# Minibinder design against a Flavobacteriales DUF493 domain-containing protein

Target sequence (possibly one domain of the protein): MEEFEGLKVQLEQTDFPQVYFFKFIVPNKNDNVARVSALYSSDTQVQMKPSSSGKFISMSAKQVMLSADEIISIYKKASAIEGIISL

Starting binder: QNKAFIKFYAALMGAGSPEEIAEEIYRKIKANPDEKELFEMVLEDLRDRMKELRSFIKKATDKEIAYYLRRALDFLEELIKRLEELYKALQ

In silico complex, binder last:
């Protein structure tokens, strides 16, 4: 939680709305893919790249964000996913 | 495109030092089975971000933006270096 405060301070120094590039890696389970996809609006394209054996998936998306709080909310929701790595 | 890119690296550098972020990523990788494969995917994704950053630096016409992007590149290079050291320790 405290590590998001530094991120928030930096984001608040930037202009909004902005296109933000999210990249997450999750264990390749249907629940995880659905949960990450649900972080975004229905219009957002999510690109997926499986790991060599398919055990993990890199999931990338670009979405227009209206505030630093909106971005932080996505990271907080993502952090609840077991095994997630936020890049 | 360069706006989203600048804002992403501002956020990353504000989250902690390269050492702190690398250690956090390392802990998360070690919590998963097949940590070696996960390390490789993480490094690949970070190297892709570094290629994007270098491309934006080449295209930057504003000197302050170019300077900021170079600081972000240095940050990302150190992060990758620390992760590579941790990955070699798994071999």
């Amino acid at each position: 939680m405290e590590e998001f405060e530094g991120l928030k301070v930096q984001l608040e120094q930037t202009d909004f709305p902005q296109v933000y590039f999210f990249k997450f890696i999750v264990p390749n389970k249907n629940d995880n893919v659905a949960r990450v996809s649900a972080l975004y609006s229905s219009d957002t394209q999510v690109q997926m790249k499986p790991s060599s054996s398919g055990k993990f998936i890199s999931m990338s998306a670009k979405q227009v964000m209206l505030s630093a709080d909106e971005i932080i909310s996505i990271y907080k929701k993502a952090s609840a996913i077991e095994g997630i790595i936020s890049l | 495109q360069n706006k989203a890119f600048i804002k992403f690296y501002a956020a990353l550098m504000g989250a902690g030092s390269p050492e702190e972020i690398a250690e956090e990523i390392y802990r998360k990788i070690k919590a998963n089975p097949d940590e070696k494969e996960l390390f490789e995917m993480v490094l690949e994704d970070l190297r892709d971000r570094m290629k994007e950053l270098r491309s934006f630096i080449k295209k930057a016409t504003d000197k302050e933006i170019a300077y900021y992007l170079r600081r972000a590149l240095d940050f990302l290079e150190e992060l990758i270096k620390r992760l590579e050291e941790l990955y070699k320790a798994l071999q």

All structures and binding outcomes here are computer predictions, not measurements.

## Binder helix 3 and the surface around target Phe56

The first candidate swaps two binder residues, Lys7Leu/Leu38Tyr. Lys7 grazes target Leu11 and Thr14, while Leu38 rests on target Phe56 and Ile85. It is expected to be a weaker binder than the starting design, which remains the reference. Tyr38 adds hydrogen bonds to the target backbone at Ile25 and Gly83, and Leu7 meets target Thr14 and Gln18. Binder Arg49 loses a backbone hydrogen bond to target Phe21, but the cause of the loss is unclear.

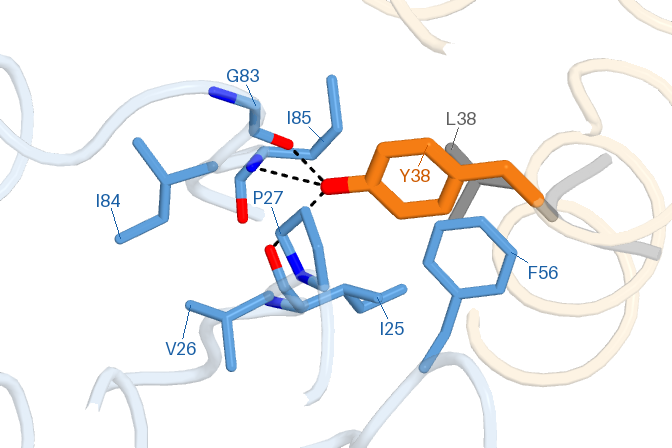
Leu38Tyr near target Ile25, Phe56, Gly83 and Ile85, with the old side chain gray, the new one orange and target residues blue. In every panel, a dashed line is a polar contact in that particular model; some don't hold up in repeat predictions, and the text doesn't count them.

In Ala15Arg/Glu37Asp, the helix 1 alanine hardly reaches target Glu3 and Leu7, and the glutamate hydrogen-bonds to the target's Ser51–Ser53 loop. The pair is predicted to be advantageous and becomes the reference. Arg15 reaches the backbone of target Ser86, and the shorter Asp37 adds a bond to target Ser52. Either could help.

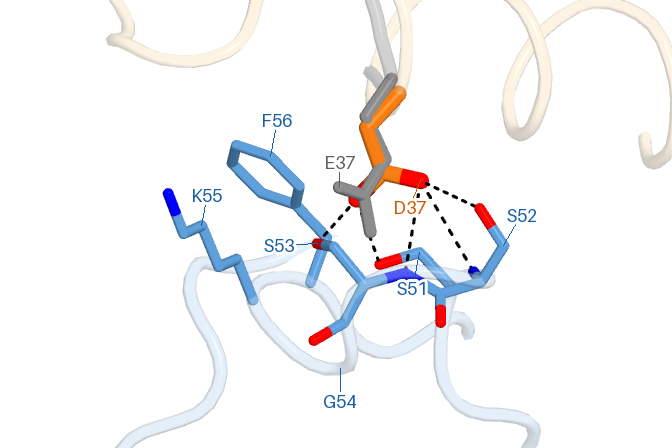
Glu37Asp beside target Ser51, Ser52 and Ser53.

Lys28Tyr/Asp37His/Met41Ile/Arg49Trp replaces residues touching, respectively, the target's Ile85, its serine loop, its Ile25/Phe56 patch and its Phe21 and Lys23. The result is a large predicted loss. No reliable binding mode emerges, so no single swap can be blamed.

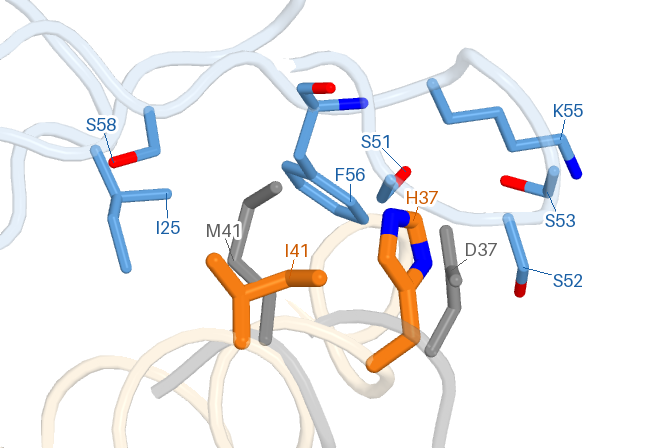
Met41Ile and Asp37His laid onto the earlier design's pose, near target Ile25, Ser51 and Phe56.

Ile29Leu/Val42Leu alters a residue that brushes target Ile85 and one lying against target Ile25 and Ile85. This is predicted to be severely damaging. The complex again cannot be placed with confidence, perhaps because side-chain shape matters here even when hydrophobicity is kept.

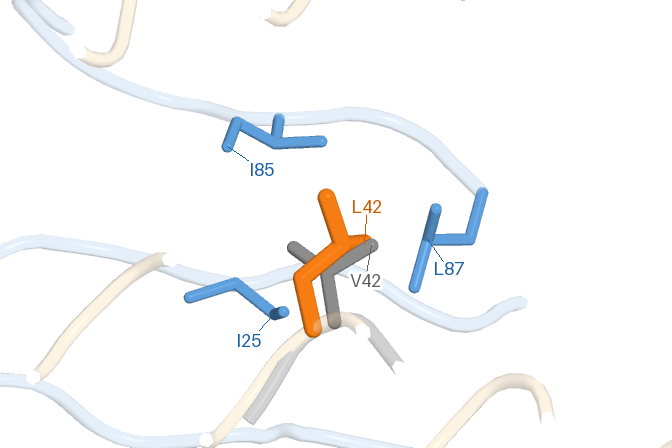
Val42Leu near target Ile25, Ile85 and Leu87.

In Phe5Ile/Lys7Tyr/Leu38Phe/Glu52Ala, Phe5 has no steady partner, Lys7 touches target Thr14, Leu38 covers target Phe56 and Ile85, and Glu52 leans on target Phe21. The candidate is expected to be a much weaker binder. Tyr7 and Phe38 extend their packing, but Ala52 leaves the interface. Removing Phe5 might also disturb the binder's own fold.

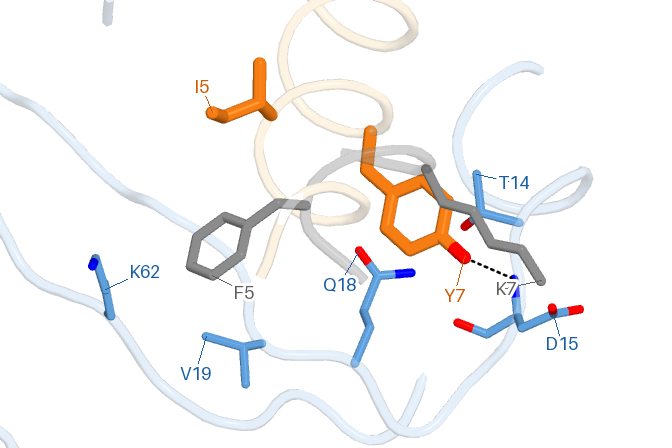
Lys7Tyr and Phe5Ile with target Thr14, Gln18 and Val19.

Glu24Met/Leu38Tyr/Met41Phe changes a helix 2 acid close to target Glu3, the leucine on target Phe56 and Ile85, and the methionine spanning target Ile25, Pro50, Ser51 and Phe56–Ser58. This is a predicted gain, and all three swaps enter the reference. Met24 removes a like-charge pairing, Phe41 covers the same patch with a rigid ring, and Tyr38 bonds to the target backbone at Ile25 and Gly83. Since Tyr38 also appeared in a predicted loss, its value may depend on the accompanying swaps.

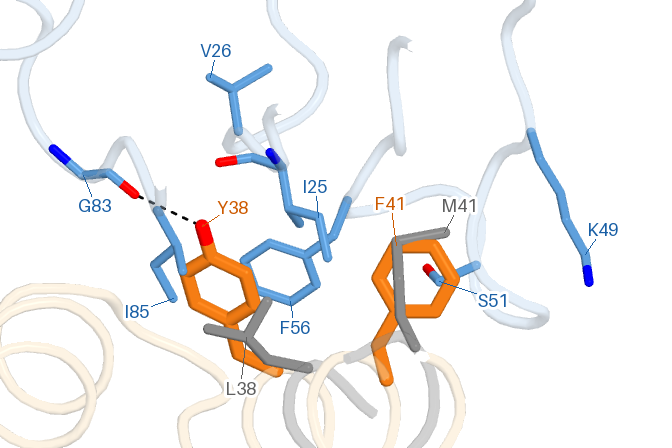
Met41Phe and Leu38Tyr around target Ile25, Phe56, Gly83 and Ile85.

Phe41Asp/Asp45Val/Arg49Tyr replaces that new ring, a salt bridge to target Lys23, and an arginine lying on target Leu87. A large loss is predicted. Asp41 hydrogen-bonds to target Ser51 and Ser53 but abandons Ile25, while Val45 and Tyr49 keep some packing. Putting a charge on a largely nonpolar patch is a likely cost.

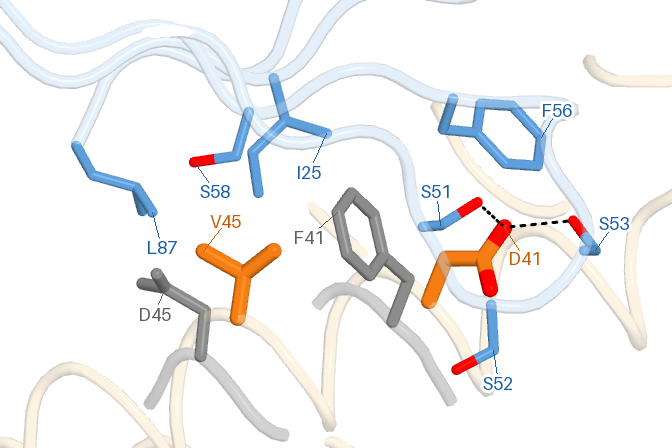
Phe41Asp and Asp45Val near target Ile25, Ser51, Phe56 and Ser58.

## Binder helix 1 and the target's N-terminal helix

In Arg15Phe/Asp37Glu/Tyr68Trp, Arg15 pairs with target Glu3 and the Ser86 backbone, Asp37 touches target Phe56, and Tyr68 has no lasting target contact. The set is predicted to be tolerated, without displacing the reference. Phe15 settles against target Phe4, Leu7 and Tyr75, and Glu37 bonds to target Ser51 and Ser53. Nonpolar packing may make up for the arginine's polar contacts.

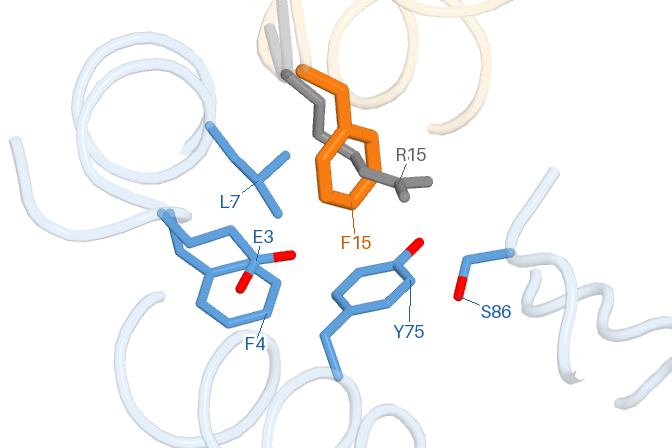
Arg15Phe among target Glu3, Phe4, Leu7, Tyr75 and Ser86.

Lys7Ala/Ala10Pro/Ala11Leu/Val42Leu changes light contacts with, in order, the target's Gln18, Gln10, Leu7 and Tyr20, and Ile25 and Ile85. It is predicted to be damaging. Leu11 reaches target Phe4 and Tyr75, but binder Phe8 and Arg15 each lose packing. Proline may distort helix 1, and Val42Leu is shared with an earlier loss.

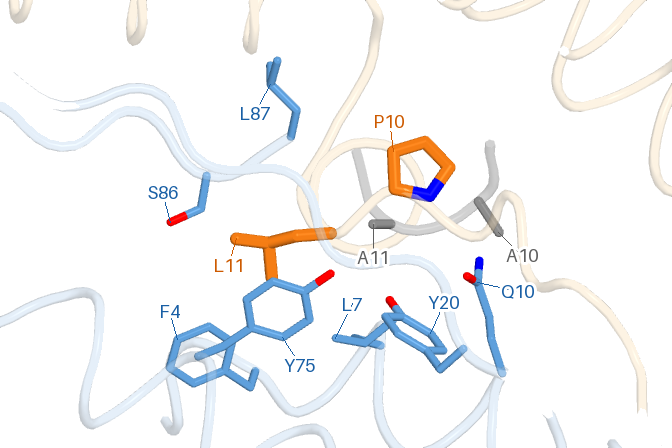
Ala11Leu and Ala10Pro near target Phe4, Leu7, Gln10 and Tyr75.

## The target's strands and C-terminal tail

In Ala10Ile/Ile25Lys/Ile29Met/Asp45Glu, Ala10 skims target Gln10, both isoleucines rest on target Ile85, and Asp45 pairs with target Lys23. A weaker binder is expected. Glu45 bridges target Lys23 and Lys49, and Lys25 bonds to the target's Ser86 backbone. These added contacts do not explain the loss, though burying a lysine beside Ile85 could be costly.

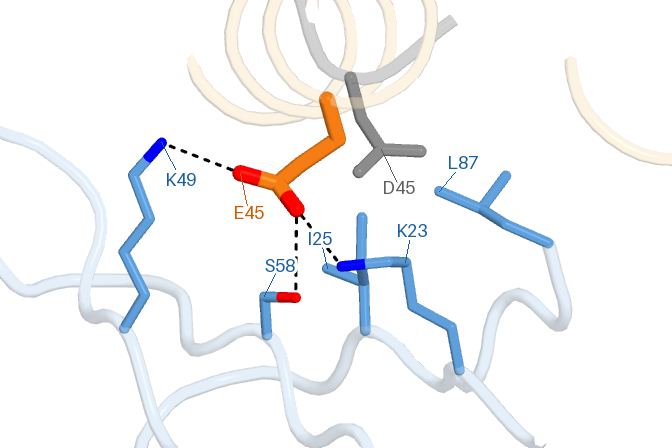
Asp45Glu with target Lys23, Ile25, Lys49 and Ser58.

Phe8Met/Arg15Ile/Pro33Phe/Tyr38Met replaces residues touching, in order, the target's Phe21, Glu3 and Ser86, Phe56 (faintly), and Ile25/Gly83 backbone. The predicted loss is large. Met8, Ile15 and Phe33 find no steady partners, and Met38 packs but lacks the hydrogen-bonding hydroxyl. Several anchors probably give way together.

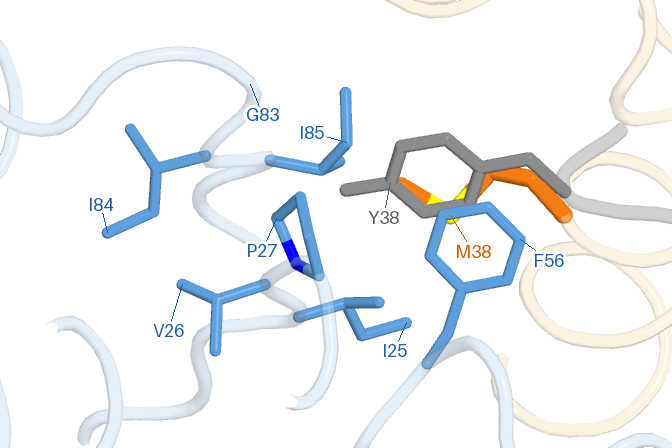
Tyr38Met near target Ile25, Phe56, Gly83 and Ile85.

In Lys7Gln/Arg15Gln/Met24Leu/Phe41Val, Lys7 grazes target Gln18, Arg15 and Met24 meet target Glu3, and Phe41 covers the target's Ile25/Phe56 patch. This candidate is expected to bind far more weakly. Gln7, Gln15 and Leu24 hold no contacts, and Val41 reaches only target Ile25, suggesting it is too small for the site.

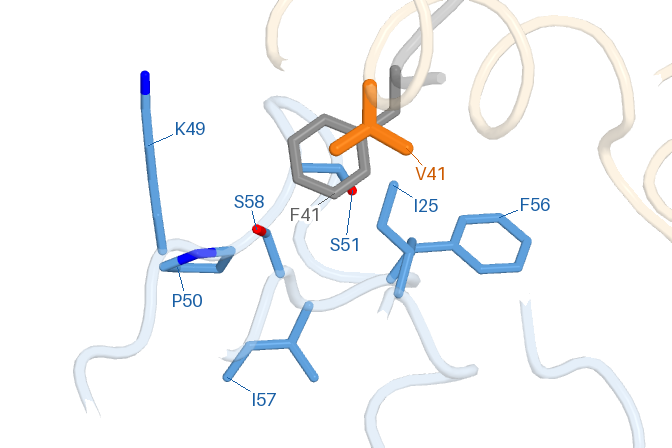
Phe41Val with target Ile25, Pro50, Phe56 and Ser58.

Asn32Asp/Asp45Ile changes a loop residue just reaching target Pro27 and Gly83, and the acid that pairs with target Lys23 beside Ile25 and Leu87. It is predicted to be advantageous and becomes the reference. Asp32 moves against target Phe56, while Ile45 lies on target Lys23, Ile25 and Ser58. Nonpolar cover may be worth more here than the salt bridge, although neither swap is tested alone.

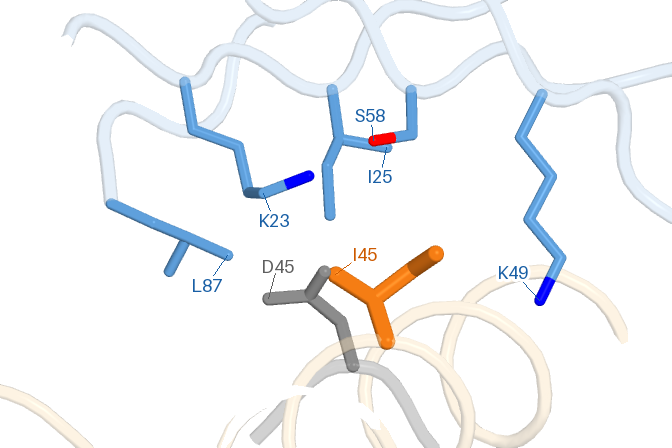
Asp45Ile against target Lys23, Ile25 and Ser58.

Lys7Arg/Ile25Val/Ile45Thr/Arg49Asn alters contacts with, in turn, the target's Thr14 and Gln18, Ile85, Lys23/Ile25/Ser58 surface, and similarly charged Lys23. The outcome is a predicted loss. Asn49 trades repulsion for a hydrogen bond to target Lys23, but Thr45 is smaller and more polar, and helix 1 loses contacts with target Leu7 and Leu87. Reduced packing may outweigh the relief.

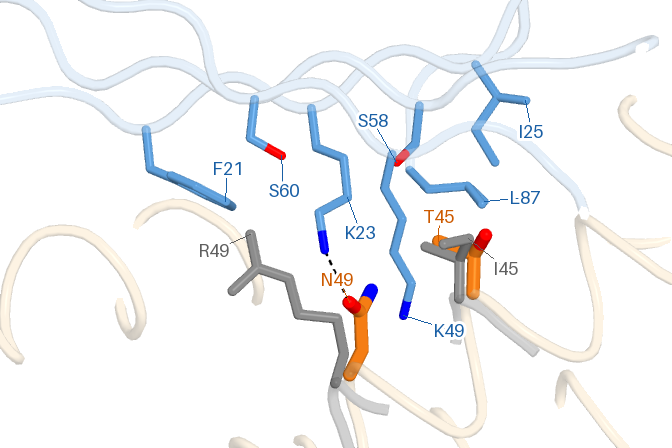
Ile45Thr and Arg49Asn near target Lys23, Ile25 and Leu87.

In Lys7Gly/Asp32Asn/Phe41His/Leu86Lys, Lys7 bonds to target Gln18, Asp32 and Phe41 both touch target Phe56, and Leu86 has no steady target partner. The set is predicted to be strongly damaging. His41 bonds to the target backbone at Lys49 and Ser58 but leaves Ile25. The lost nonpolar cover may matter, and Gly7 and Lys86 could destabilize the binder's helices.

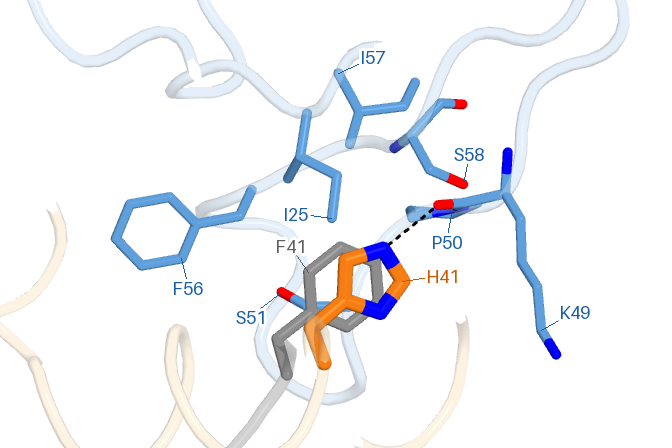
Phe41His near target Ile25, Lys49, Phe56 and Ser58.

## Contacts around target Phe21, Glu3 and Ile25

Phe8His/Met24Arg/Lys28Ala replaces a ring on target Phe21, Lys23 and Leu87, a methionine on target Glu3, and a lysine on target Gly83 and Ile85. It is predicted to be tolerated, and the reference stays. His8 packs less widely but bonds to the target's Phe21 backbone, Arg24 forms a salt bridge with Glu3, and Ala28 keeps the lysine's partners. The trades seem to cancel.

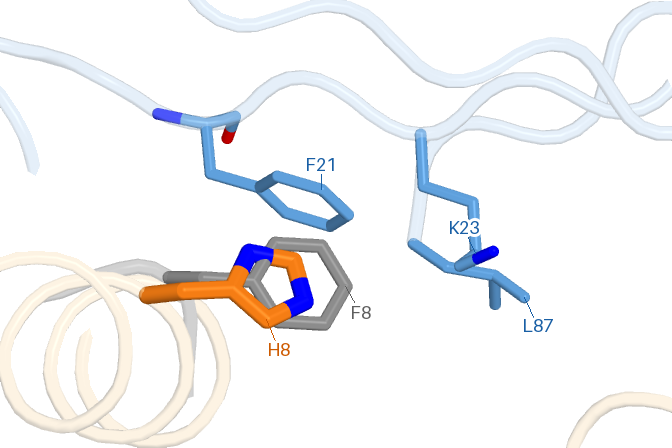
Phe8His beside target Phe21, Lys23 and Leu87.

Ala4Ile/Phe8His combines the same swap of the ring on target Phe21 with one at an alanine that grazes target Val19 and Phe21. No real change is predicted, so neither is kept. Ile4 meets target Val19 and His8 bonds to the target backbone at Phe21 and Leu87, perhaps offset by binder Arg15 losing its salt bridge.

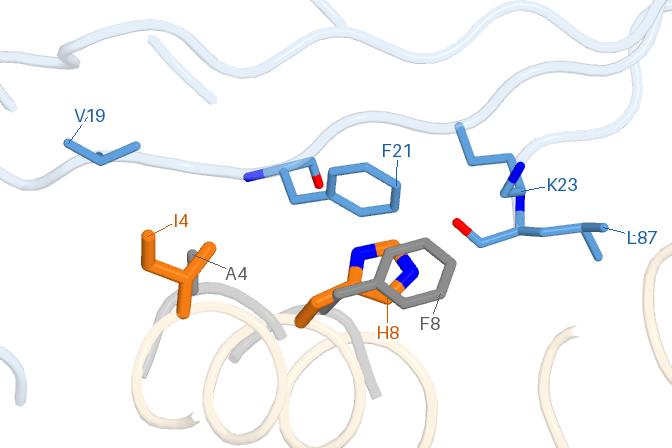
Phe8His and Ala4Ile with target Val19, Phe21 and Leu87.

Phe8His/Gly14Ala/Met24Arg/Lys28Ala repeats the earlier trio and also changes Gly14, whose backbone bonds to that of target Leu7. It is expected to be a stronger binder and becomes the reference. The trio behaves as before, while Ala14 nestles against target Leu7 and Gln10. As the trio alone was neutral, Gly14Ala makes the difference in this background, probably by adding packing and steadying the helix.

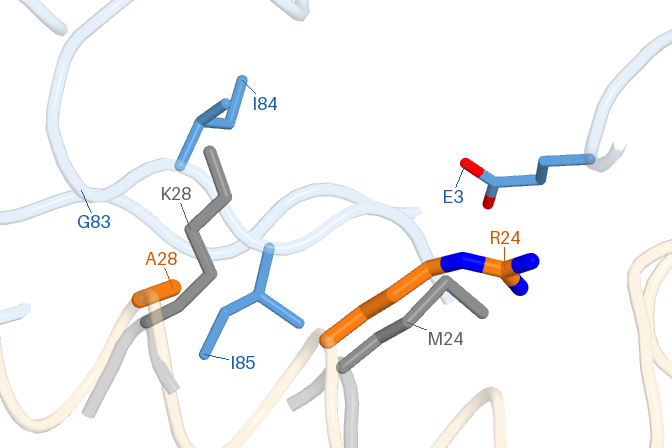
Lys28Ala and Met24Arg near target Glu3, Gly83 and Ile85.

In Ala11Thr/Tyr38Leu/Phe41Tyr, Ala11 touches target Tyr20, Tyr38 bonds to the target's Ile25/Gly83 backbone, and Phe41 covers the neighboring patch. This is predicted to be damaging. Thr11 adds target Leu7, and Tyr41 keeps its packing while bonding to target Lys49 and Ser58. Leu38 gives up the backbone bonds and contact with target Ile25 and Pro27, a plausible cause.

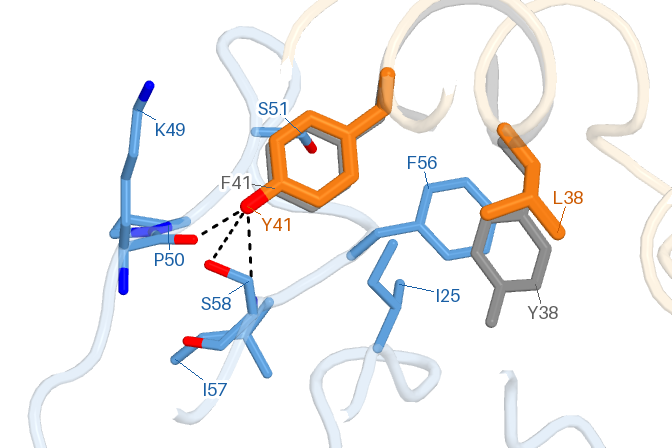
Phe41Tyr and Tyr38Leu with target Ile25, Lys49, Phe56 and Ser58.

## What the predictions favor

The best design carries Phe8His/Gly14Ala/Ala15Arg/Glu24Arg/Lys28Ala/Asn32Asp/Glu37Asp/Leu38Tyr/Met41Phe/Asp45Ile. It is predicted to bind far better than the start, with a confidently modelled interface.

Final binder: QNKAFIKHYAALMARGSPEEIAERIYRAIKADPDEKDYFEFVLEILRDRMKELRSFIKKATDKEIAYYLRRALDFLEELIKRLEELYKALQ

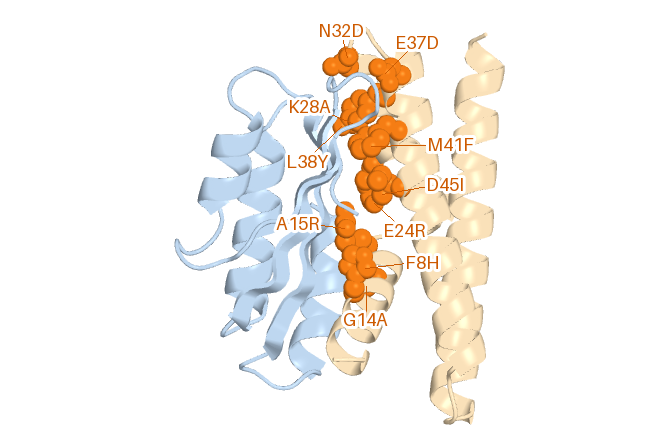
The final complex, with the target pale blue, the binder pale orange and side chains that differ from the start as orange spheres.

The predictions favor nonpolar cover from binder helix 3 over target Ile25, Phe56 and Ile85. Phenylalanine suits position 41, isoleucine suits 45, and tyrosine at 38 both packs and hydrogen-bonds to the target backbone. Around them, binder Asp32, Asp34, Glu44 and Asp48 pair with target Lys29, Lys55 and Lys49, and Asp37 bonds to the target's serine loop.

Near the target's first helix, they favor alanine at binder position 14 and a large side chain at 15, either arginine or phenylalanine. Position 24, facing target Glu3, accepts methionine or arginine, and position 8 accepts phenylalanine or histidine against target Phe21.

Swaps to avoid, though all were seen only in combination, include small or polar residues at 41, leucine at 42 and proline in helix 1. Every candidate that replaces binder Lys7 or Arg49 is also a predicted loss. Extra hydrogen bonds and salt bridges do not reliably bring a predicted gain, especially when nonpolar packing is given up to make them.